Designing a minibinder for ATP synthase subunit delta

The target is ATP synthase subunit delta from Chloroflexota.

Target sequence: MPNFSSSKRFAQAIHAIAKEKGTVDTWIKNLESINDSLSDKDLVSVLNSPGKPIALKCSILDKIYGKSLDQLALNLLYLLSNRNSIDLIGNIKSDFEEMVDLDNGIQKVVVTTATSLGSEQIEEIKNILENISGKKTNISIEIDETIIGGFKAIMGDKLIDASLSNSVNQMRKKLKF

Starting binder: MSEREDYLEMFDQFIDYMEENGDLDDVDKEKVKELIPAFLLLLGAKNPESREELRRMYERFAQ

Computed backbone of the complex, before any changes:
Amino acid sequence: MPNFSSSKRFAQAIHAIAKEKGTVDTWIKNLESINDSLSDKDLVSVLNSPGKPIALKCSILDKIYGKSLDQLALNLLYLLSNRNSIDLIGNIKSDFEEMVDLDNGIQKVVVTTATSLGSEQIEEIKNILENISGKKTNISIEIDETIIGGFKAIMGDKLIDASLSNSVNQMRKKLKF
Amino acid sequence: MSEREDYLEMFDQFIDYMEENGDLDDVDKEKVKELIPAFLLLLGAKNPESREELRRMYERFAQ
């Protein structure tokens, strides 16, 4: 929770620049590539270390990304590494993609279920949610085994709780005096 | 030593200021929003005018 405002500010800045320059697709690829390479724990440990001089961190970034990233993307990495905050990249990527989806009229929806879903079940849920919202949706699936049947969906600031657990609780409340 | 390192230090001080003074007025909030894109665009810029503009933008917030 403490660093959510920082990642959103970076994502907003990148999104504004990307929209102005027409480079939104390039930034989607840049952030995905950077995020994938940061699965390397040794790289993250060096870049986040307050004990490493920034000149070393910048030279490492130049060596790894100097041929694959434009200067703007490199500047982001320099800024985050100087603050020992390279792990914000994941949040920045998520916030940026949400902004891009909103530009395209696509609603991000997190669907939580007890078990993994097949493609037919996902499409069925997508159709339900699109009928409710009136927008196309981008669904991501999370597993929570405490859900007994059905699903929960978070769509913007709305919660749709179509779980069996909720249905039983609502019935119990209605049957009590 | 390097000019890039100077600007990175300036940005670090700016973010620390922003985080320590979270109750910014509306004018300062707009200046803060402008400065992050400026650092992204102008850090390591090749021409001296772009580098000087970044320094001027930072100095306006540092006062």
């Amino acid at each position: 929770m403490p660093n959510f405002s920082s990642s959103k500010r970076f994502a907003q800045a990148i999104h504004a620049i990307a929209k102005e320059k027409g480079t939104v697709d390039t930034w989607i690829k840049n952030l995905e590539s950077i995020n994938d390479s940061l699965s390397d724990k040794d790289l993250v440990s060096v870049l986040n270390s307050p004990g490493k001089p920034i000149a070393l961190k910048c030279s490492i970034l130049d060596k790894i990304y100097g041929k694959s990233l434009d200067q703007l993307a490199l500047n982001l990495l320099y800024l985050l590494s100087n603050r020992n905050s390279i792990d914000l990249i994941g949040n920045i990527k998520s916030d940026f993609e949400e902004m891009v989806d909103l530009d395209n009229g696509i609603q991000k929806v997190v669907v939580t279920t007890a078990t993994s879903l097949g493609s037919e079940q996902i499409e069925e849920i997508k159709n339900i949610l699109e009928n409710i919202s009136g927008k196309k949706t981008n669904i991501s699936i999370e597993i929570d085994e405490t859900i007994i049947g059905g699903f929960k969906a978070i769509m913007g600031d709305k919660l749709i709780d179509a779980s069996l657990s909720n249905s039983v609780n609502q019935m119990r409340k209605k049957l009590k005096f | 030593m390097s000019e890039r390192e100077d600007y990175l230090e300036m940005f670090d001080q700016f973010i620390d200021y922003m985080e320590e003074n979270g109750d910014l007025d509306d004018v300062d909030k707009e200046k803060v929003k402008e400065l992050i894109p400026a650092f992204l665009l102008l850090l390591g810029a090749k021409n001296p005018e772009s580098r000087e503009e970044l320094r001027r933008m930072y100095e306006r917030f540092a006062q």

Every structure and binding outcome here is a computed prediction, not a measurement.

How does binding shift, if at all, with the binder replacement E5D? It is predicted to shift downward, so the parent sequence, meaning the best design so far, stays. Glu5, on the binder's first helix, packs against target Ile54. Aspartate keeps the charge but may be too short to reach, though the mutant's placement is too uncertain to tell.

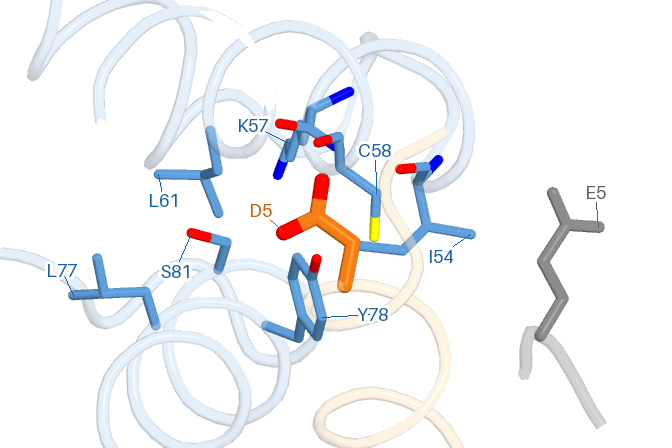
E5D overlaid on the parent's pose near Ile54 and Tyr78, with the old side chain gray, the new one orange and target residues blue. Throughout, dashed lines are the polar contacts of just the one model drawn; the text counts only contacts that most of the models share.

Is D12E an improvement over the parent sequence? No, it is a predicted step backward. Asp12, on the same helix, makes a salt bridge and a backbone hydrogen bond with target Arg83. The mutant has no reliable pose, but since the charge is unchanged, side-chain length probably matters.

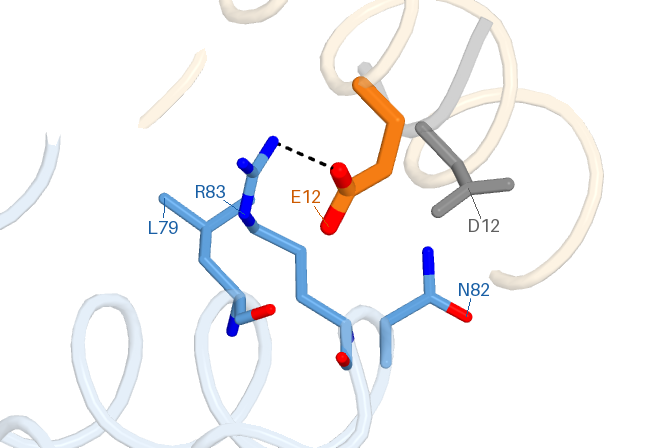
D12E beside target Leu79, Asn82 and Arg83.

Judge M18L+L40A: does binding drop? Yes, modelled binding drops. Met18 rests against target Arg9, while Leu40, on the second helix, packs against target Ile17, Leu76 and Leu79. Alanine would leave that hydrophobic patch underfilled, but the mutant docks uncertainly and neither replacement can be singled out.

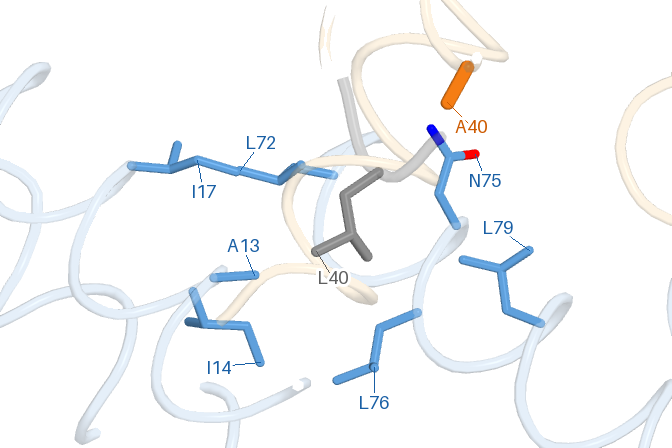
L40A overlaid on the parent's pose near target Ile17, Leu76 and Leu79.

Which way does E5T+L8W+E19Y move binding? Downward, in the prediction. The three first-helix positions all touch the target: Glu5 at Ile54, Leu8 among Ile54, Tyr78, Leu79 and Asn82, and Glu19 through a salt bridge to Arg83. Crowding by tryptophan or the lost charge could contribute, but no dependable pose emerges to settle it.

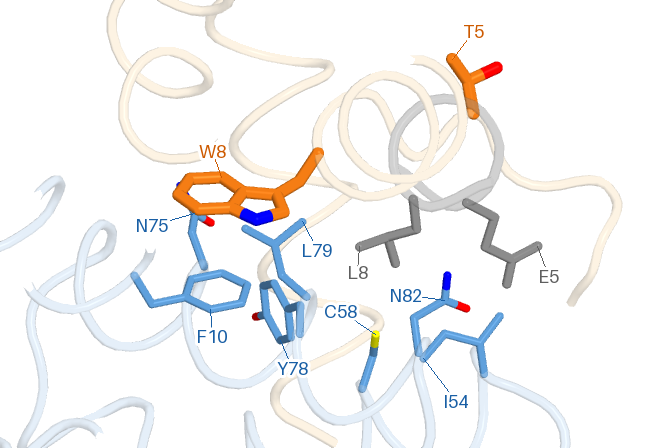
L8W and E5T overlaid on the parent's pose near target Ile54, Tyr78 and Asn82.

Does L8E improve on the parent sequence? No, predicted binding is weaker. The mutant's position is unresolved, but glutamate would bring a charge against target Ile54, Tyr78 and Leu79. This largely nonpolar site seems to suit leucine.

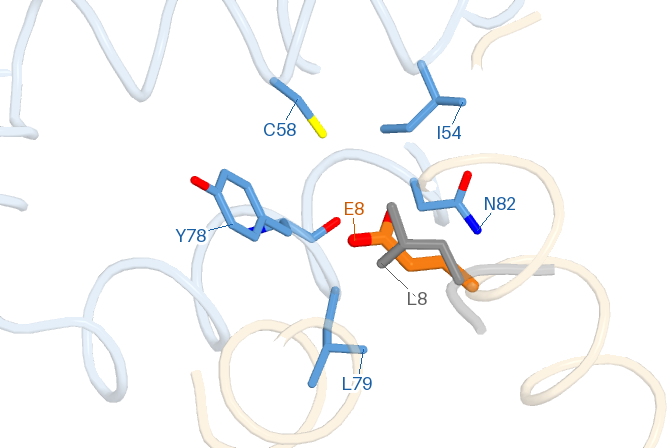
L8E overlaid on the parent's pose near target Ile54, Tyr78 and Leu79.

Does binding fall with D16Y+F39H? Yes, it is expected to fall. Binder Asp16 forms a salt bridge with target Arg83, and second-helix Phe39 leans on target Leu79. Tyrosine removes the charge and histidine is more polar than phenylalanine, so either could be responsible; the model cannot place the mutant firmly.

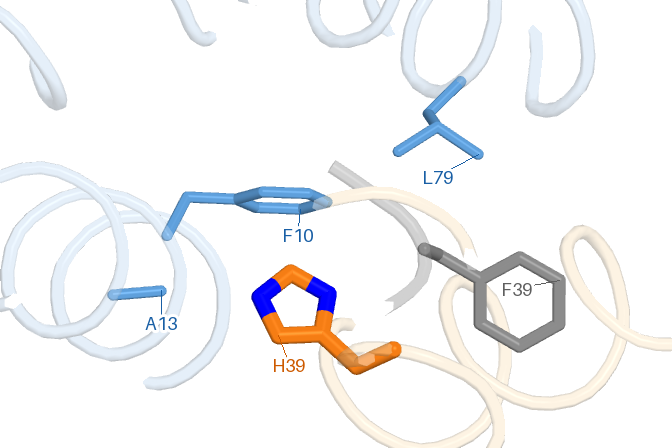
F39H overlaid on the parent's pose near target Phe10 and Leu79.

How does binding respond to L43Q? The prediction moves downward. Leu43, in the loop after the second helix, packs against target Asn75, Tyr78 and Leu79 and makes a backbone hydrogen bond with Asn75. Polar glutamine probably covers that surface less well, although the mutant's contacts remain uncertain.

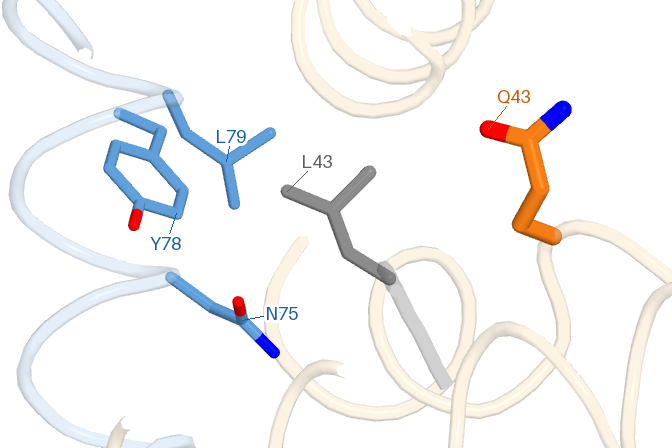
L43Q overlaid on the parent's pose near target Asn75, Tyr78 and Leu79.

Is I15M an improvement? Yes, a predicted improvement, and it becomes the parent sequence. On the first helix, Met15 packs against target Arg83 just as isoleucine does, while binder Leu41 gains contact with target Leu72. Flexible, unbranched methionine may fit the arginine more comfortably, but the contacts do not establish why.

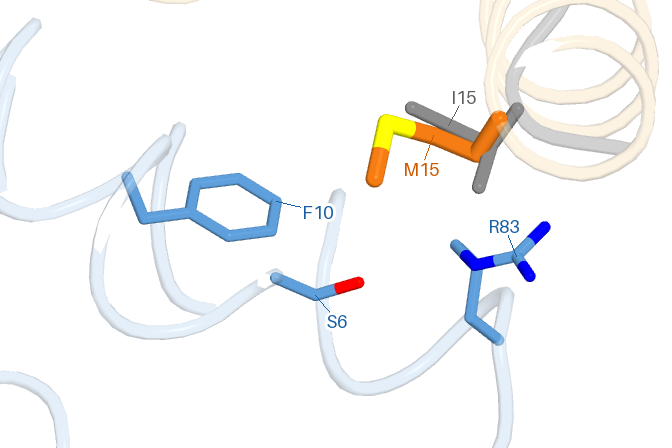
I15M beside target Ser6, Phe10 and Arg83.

Judge P37I+L40I+L41E: does binding drop? No, computed binding climbs, and all three second-helix replacements are carried forward. Ile37 keeps proline's contacts with target Ala13 and Ile17. Ile40 retains target Ile17, Leu76 and the backbone hydrogen bond with Asn75, while exchanging Leu79 for Trp27 and Leu72. Glu41 stays on target Ile17, leaves Leu72 and forms a salt bridge with Lys21, despite the like charge of nearby Glu20.

Elsewhere, binder Lys33 gains packing on target Gln12 and Ala13, and binder Leu43 loses target Leu79. The salt bridge and a steadier helix without proline are plausible benefits, but the credit belongs to the set.

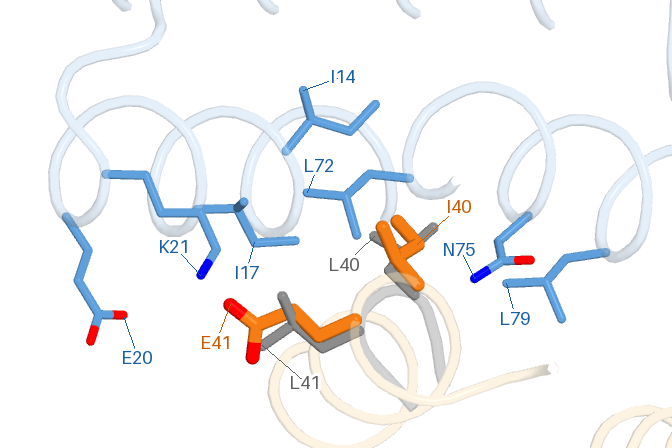
L40I and L41E among target Ile17, Glu20, Lys21 and Leu72.

What happens to binding with F11N? It is predicted to shift sharply downward. Phe11, on the first helix, packs against target Phe10, Leu79 and Arg83. Small, polar asparagine cannot supply that broad nonpolar face, which may be why the mutant finds no convincing pose.

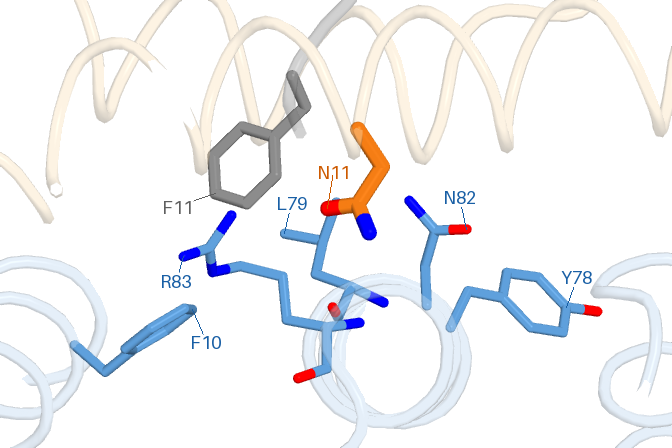
F11N overlaid on the parent's pose near target Phe10, Leu79 and Arg83.

Is I40P better than the parent sequence? No, it is a large step backward in the prediction. Ile40 fills the patch around target Ile17 and Leu72 and makes the backbone hydrogen bond with Asn75. The mutant's placement is unclear, but proline offers less bulk and probably distorts the helix.

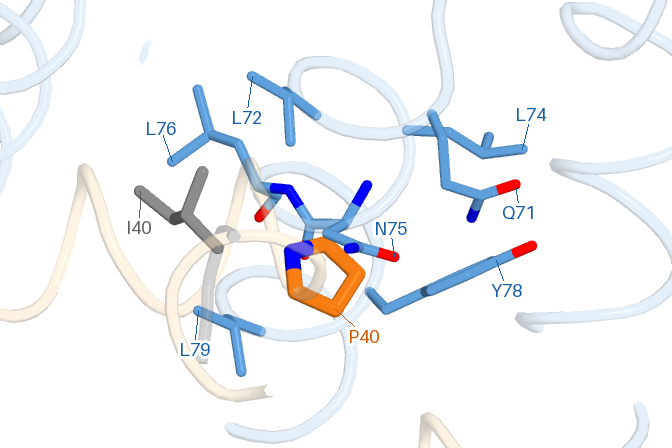
I40P overlaid on the parent's pose near target Leu72, Asn75 and Leu76.

Does binding drop with F11Y+D16E+E41D? Yes, modelled binding drops steeply. Tyr11 keeps target Leu79 and Arg83 but loses Phe10. Glu16 only grazes target Arg83, and Asp41 only brushes Lys21, Leu72 and Asn75, so both salt bridges disappear, along with position 41's packing on Ile17. Binder Asp12, Glu19 and Lys33 also lose contacts. Conservative replacements can be costly together, though their individual shares are unknown.

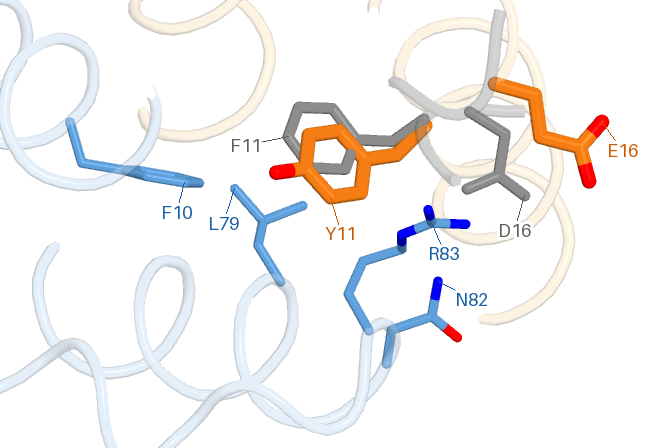
F11Y and D16E beside target Phe10, Leu79 and Arg83.

How does binding shift, if at all, with F39Y? Predicted binding stays about level, and the parent sequence keeps Phe39. Both rings pack against target Leu79, so the added hydroxyl appears tolerated without helping.

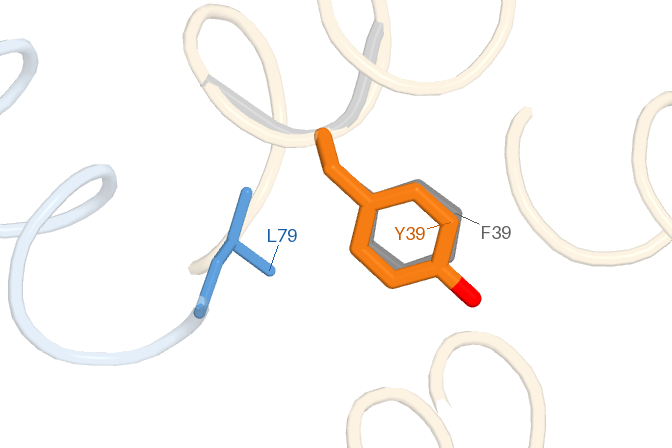
F39Y beside target Leu79.

Is V32A an improvement? Yes, binding is expected to improve, and Ala32 joins the parent sequence. Val32, on the second helix, packs against target Arg9, whereas alanine makes no lasting target contact. Binder Leu43 regains target Leu79, but Asp12 loses its backbone hydrogen bond with target Arg83, Glu19 its hydrogen bond with target Ser6, and Lys33 its packing on target Ala13. These contacts hardly explain the gain; alanine's strong preference for helices might.

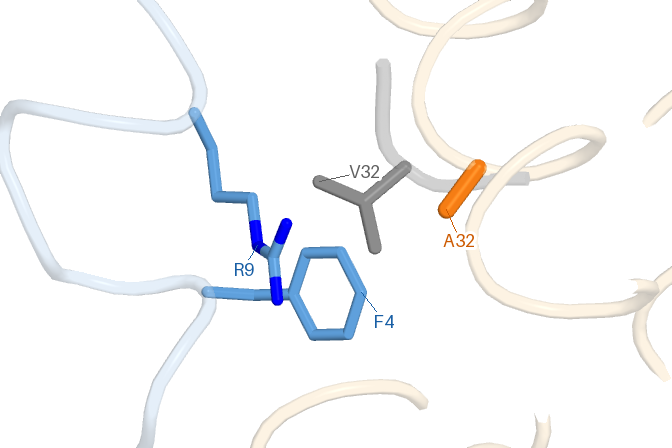
V32A beside target Phe4 and Arg9.

Judge A32P: does binding drop? Yes, the prediction drops, and alanine stays. Proline skims target Arg9 and binder Asp12 recovers its backbone hydrogen bond with target Arg83, so lost contacts are not the explanation. Proline's tendency to disrupt helices would fit the idea that this position mainly supports the binder's shape.

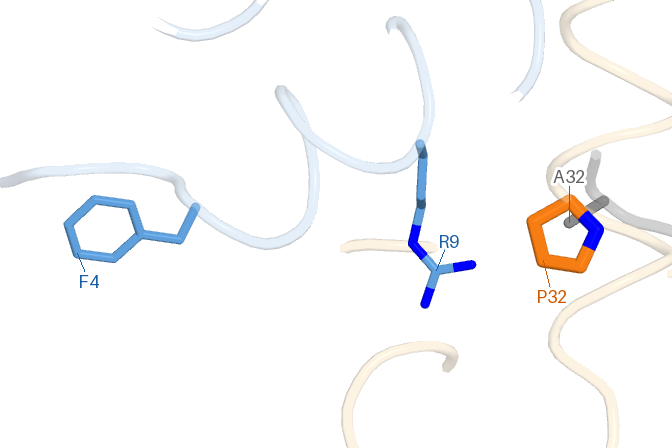
A32P beside target Phe4 and Arg9.

Which way does G22P+K33H move binding? Upward, in the prediction, and both replacements enter the parent sequence. In the loop between the helices, Gly22 just brushes target Asn3, while Pro22 has no consistent target contact. His33 packs against target Gln12, as lysine does. Binder Glu5 picks up packing on target Ile54, and Asp12 regains the backbone hydrogen bond with target Arg83. Proline may stiffen the loop, but the two effects cannot be separated.

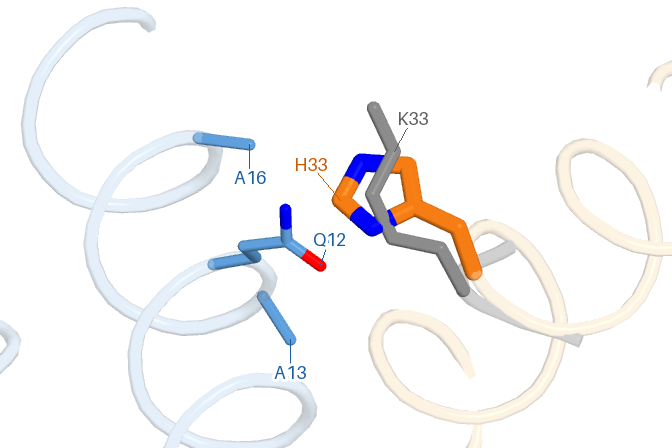
K33H beside target Gln12, Ala13 and Ala16.

Does G44S improve on the parent sequence? No, it is predicted to be on par, and glycine stays. Loop residue Gly44 has no stable target contact, whereas serine packs against target Gln71 and hydrogen-bonds to Gln71 and Asn75. Binder Leu43 loses its backbone hydrogen bond with Asn75, so the gain and loss may cancel.

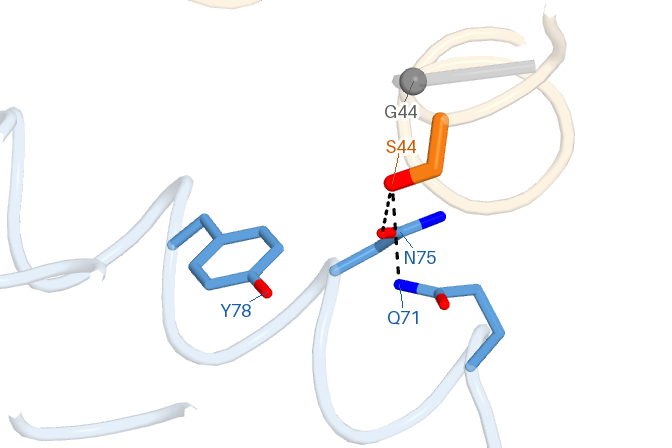
G44S beside target Gln71, Asn75 and Tyr78.

The best design overall carries I15M+G22P+V32A+K33H+P37I+L40I+L41E. It is predicted to bind far better than the starting binder, with a confidently modelled interface.

Final binder: MSEREDYLEMFDQFMDYMEENPDLDDVDKEKAHELIIAFIELLGAKNPESREELRRMYERFAQ

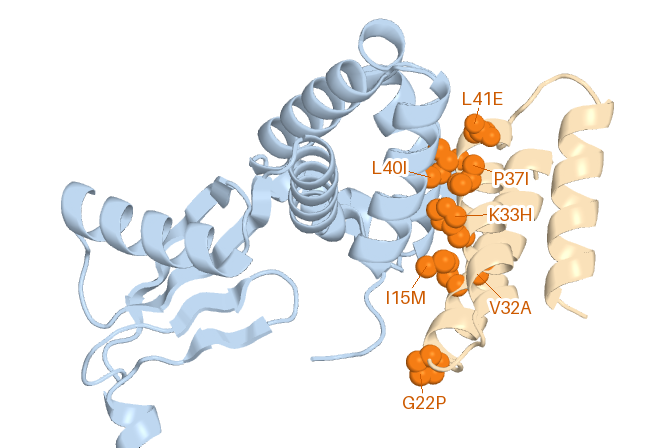
The final complex, with the target pale blue, the binder pale orange and side chains that differ from the start as orange spheres.

The predictions favor a binder that covers the target's helical, hydrophobic surface with well-fitted nonpolar side chains. Binder Phe11 lies against target Phe10, Leu79 and Arg83, with Met15 alongside, and binder Leu8 and Leu43 cover target Tyr78 and Leu79. Binder Ile37 and Ile40 meet target Ile17, while position 39 accepts phenylalanine or tyrosine against target Leu79.

Around that core, the favored design places acids opposite the target's positive charges: binder Asp12, Asp16 and Glu19 at Arg83, and binder Glu41 at Lys21. Length appears to matter as well as charge, with glutamate preferred at binder position 5 and aspartate at 12. Alanine suits position 32 even without steady target contact.

The predictions argue against polar replacements at binder positions 8, 11 and 43, and against proline at helical positions 32 and 40, although loop Pro22 is accepted together with His33. They also give no reason to add a hydrogen bond that costs an existing one.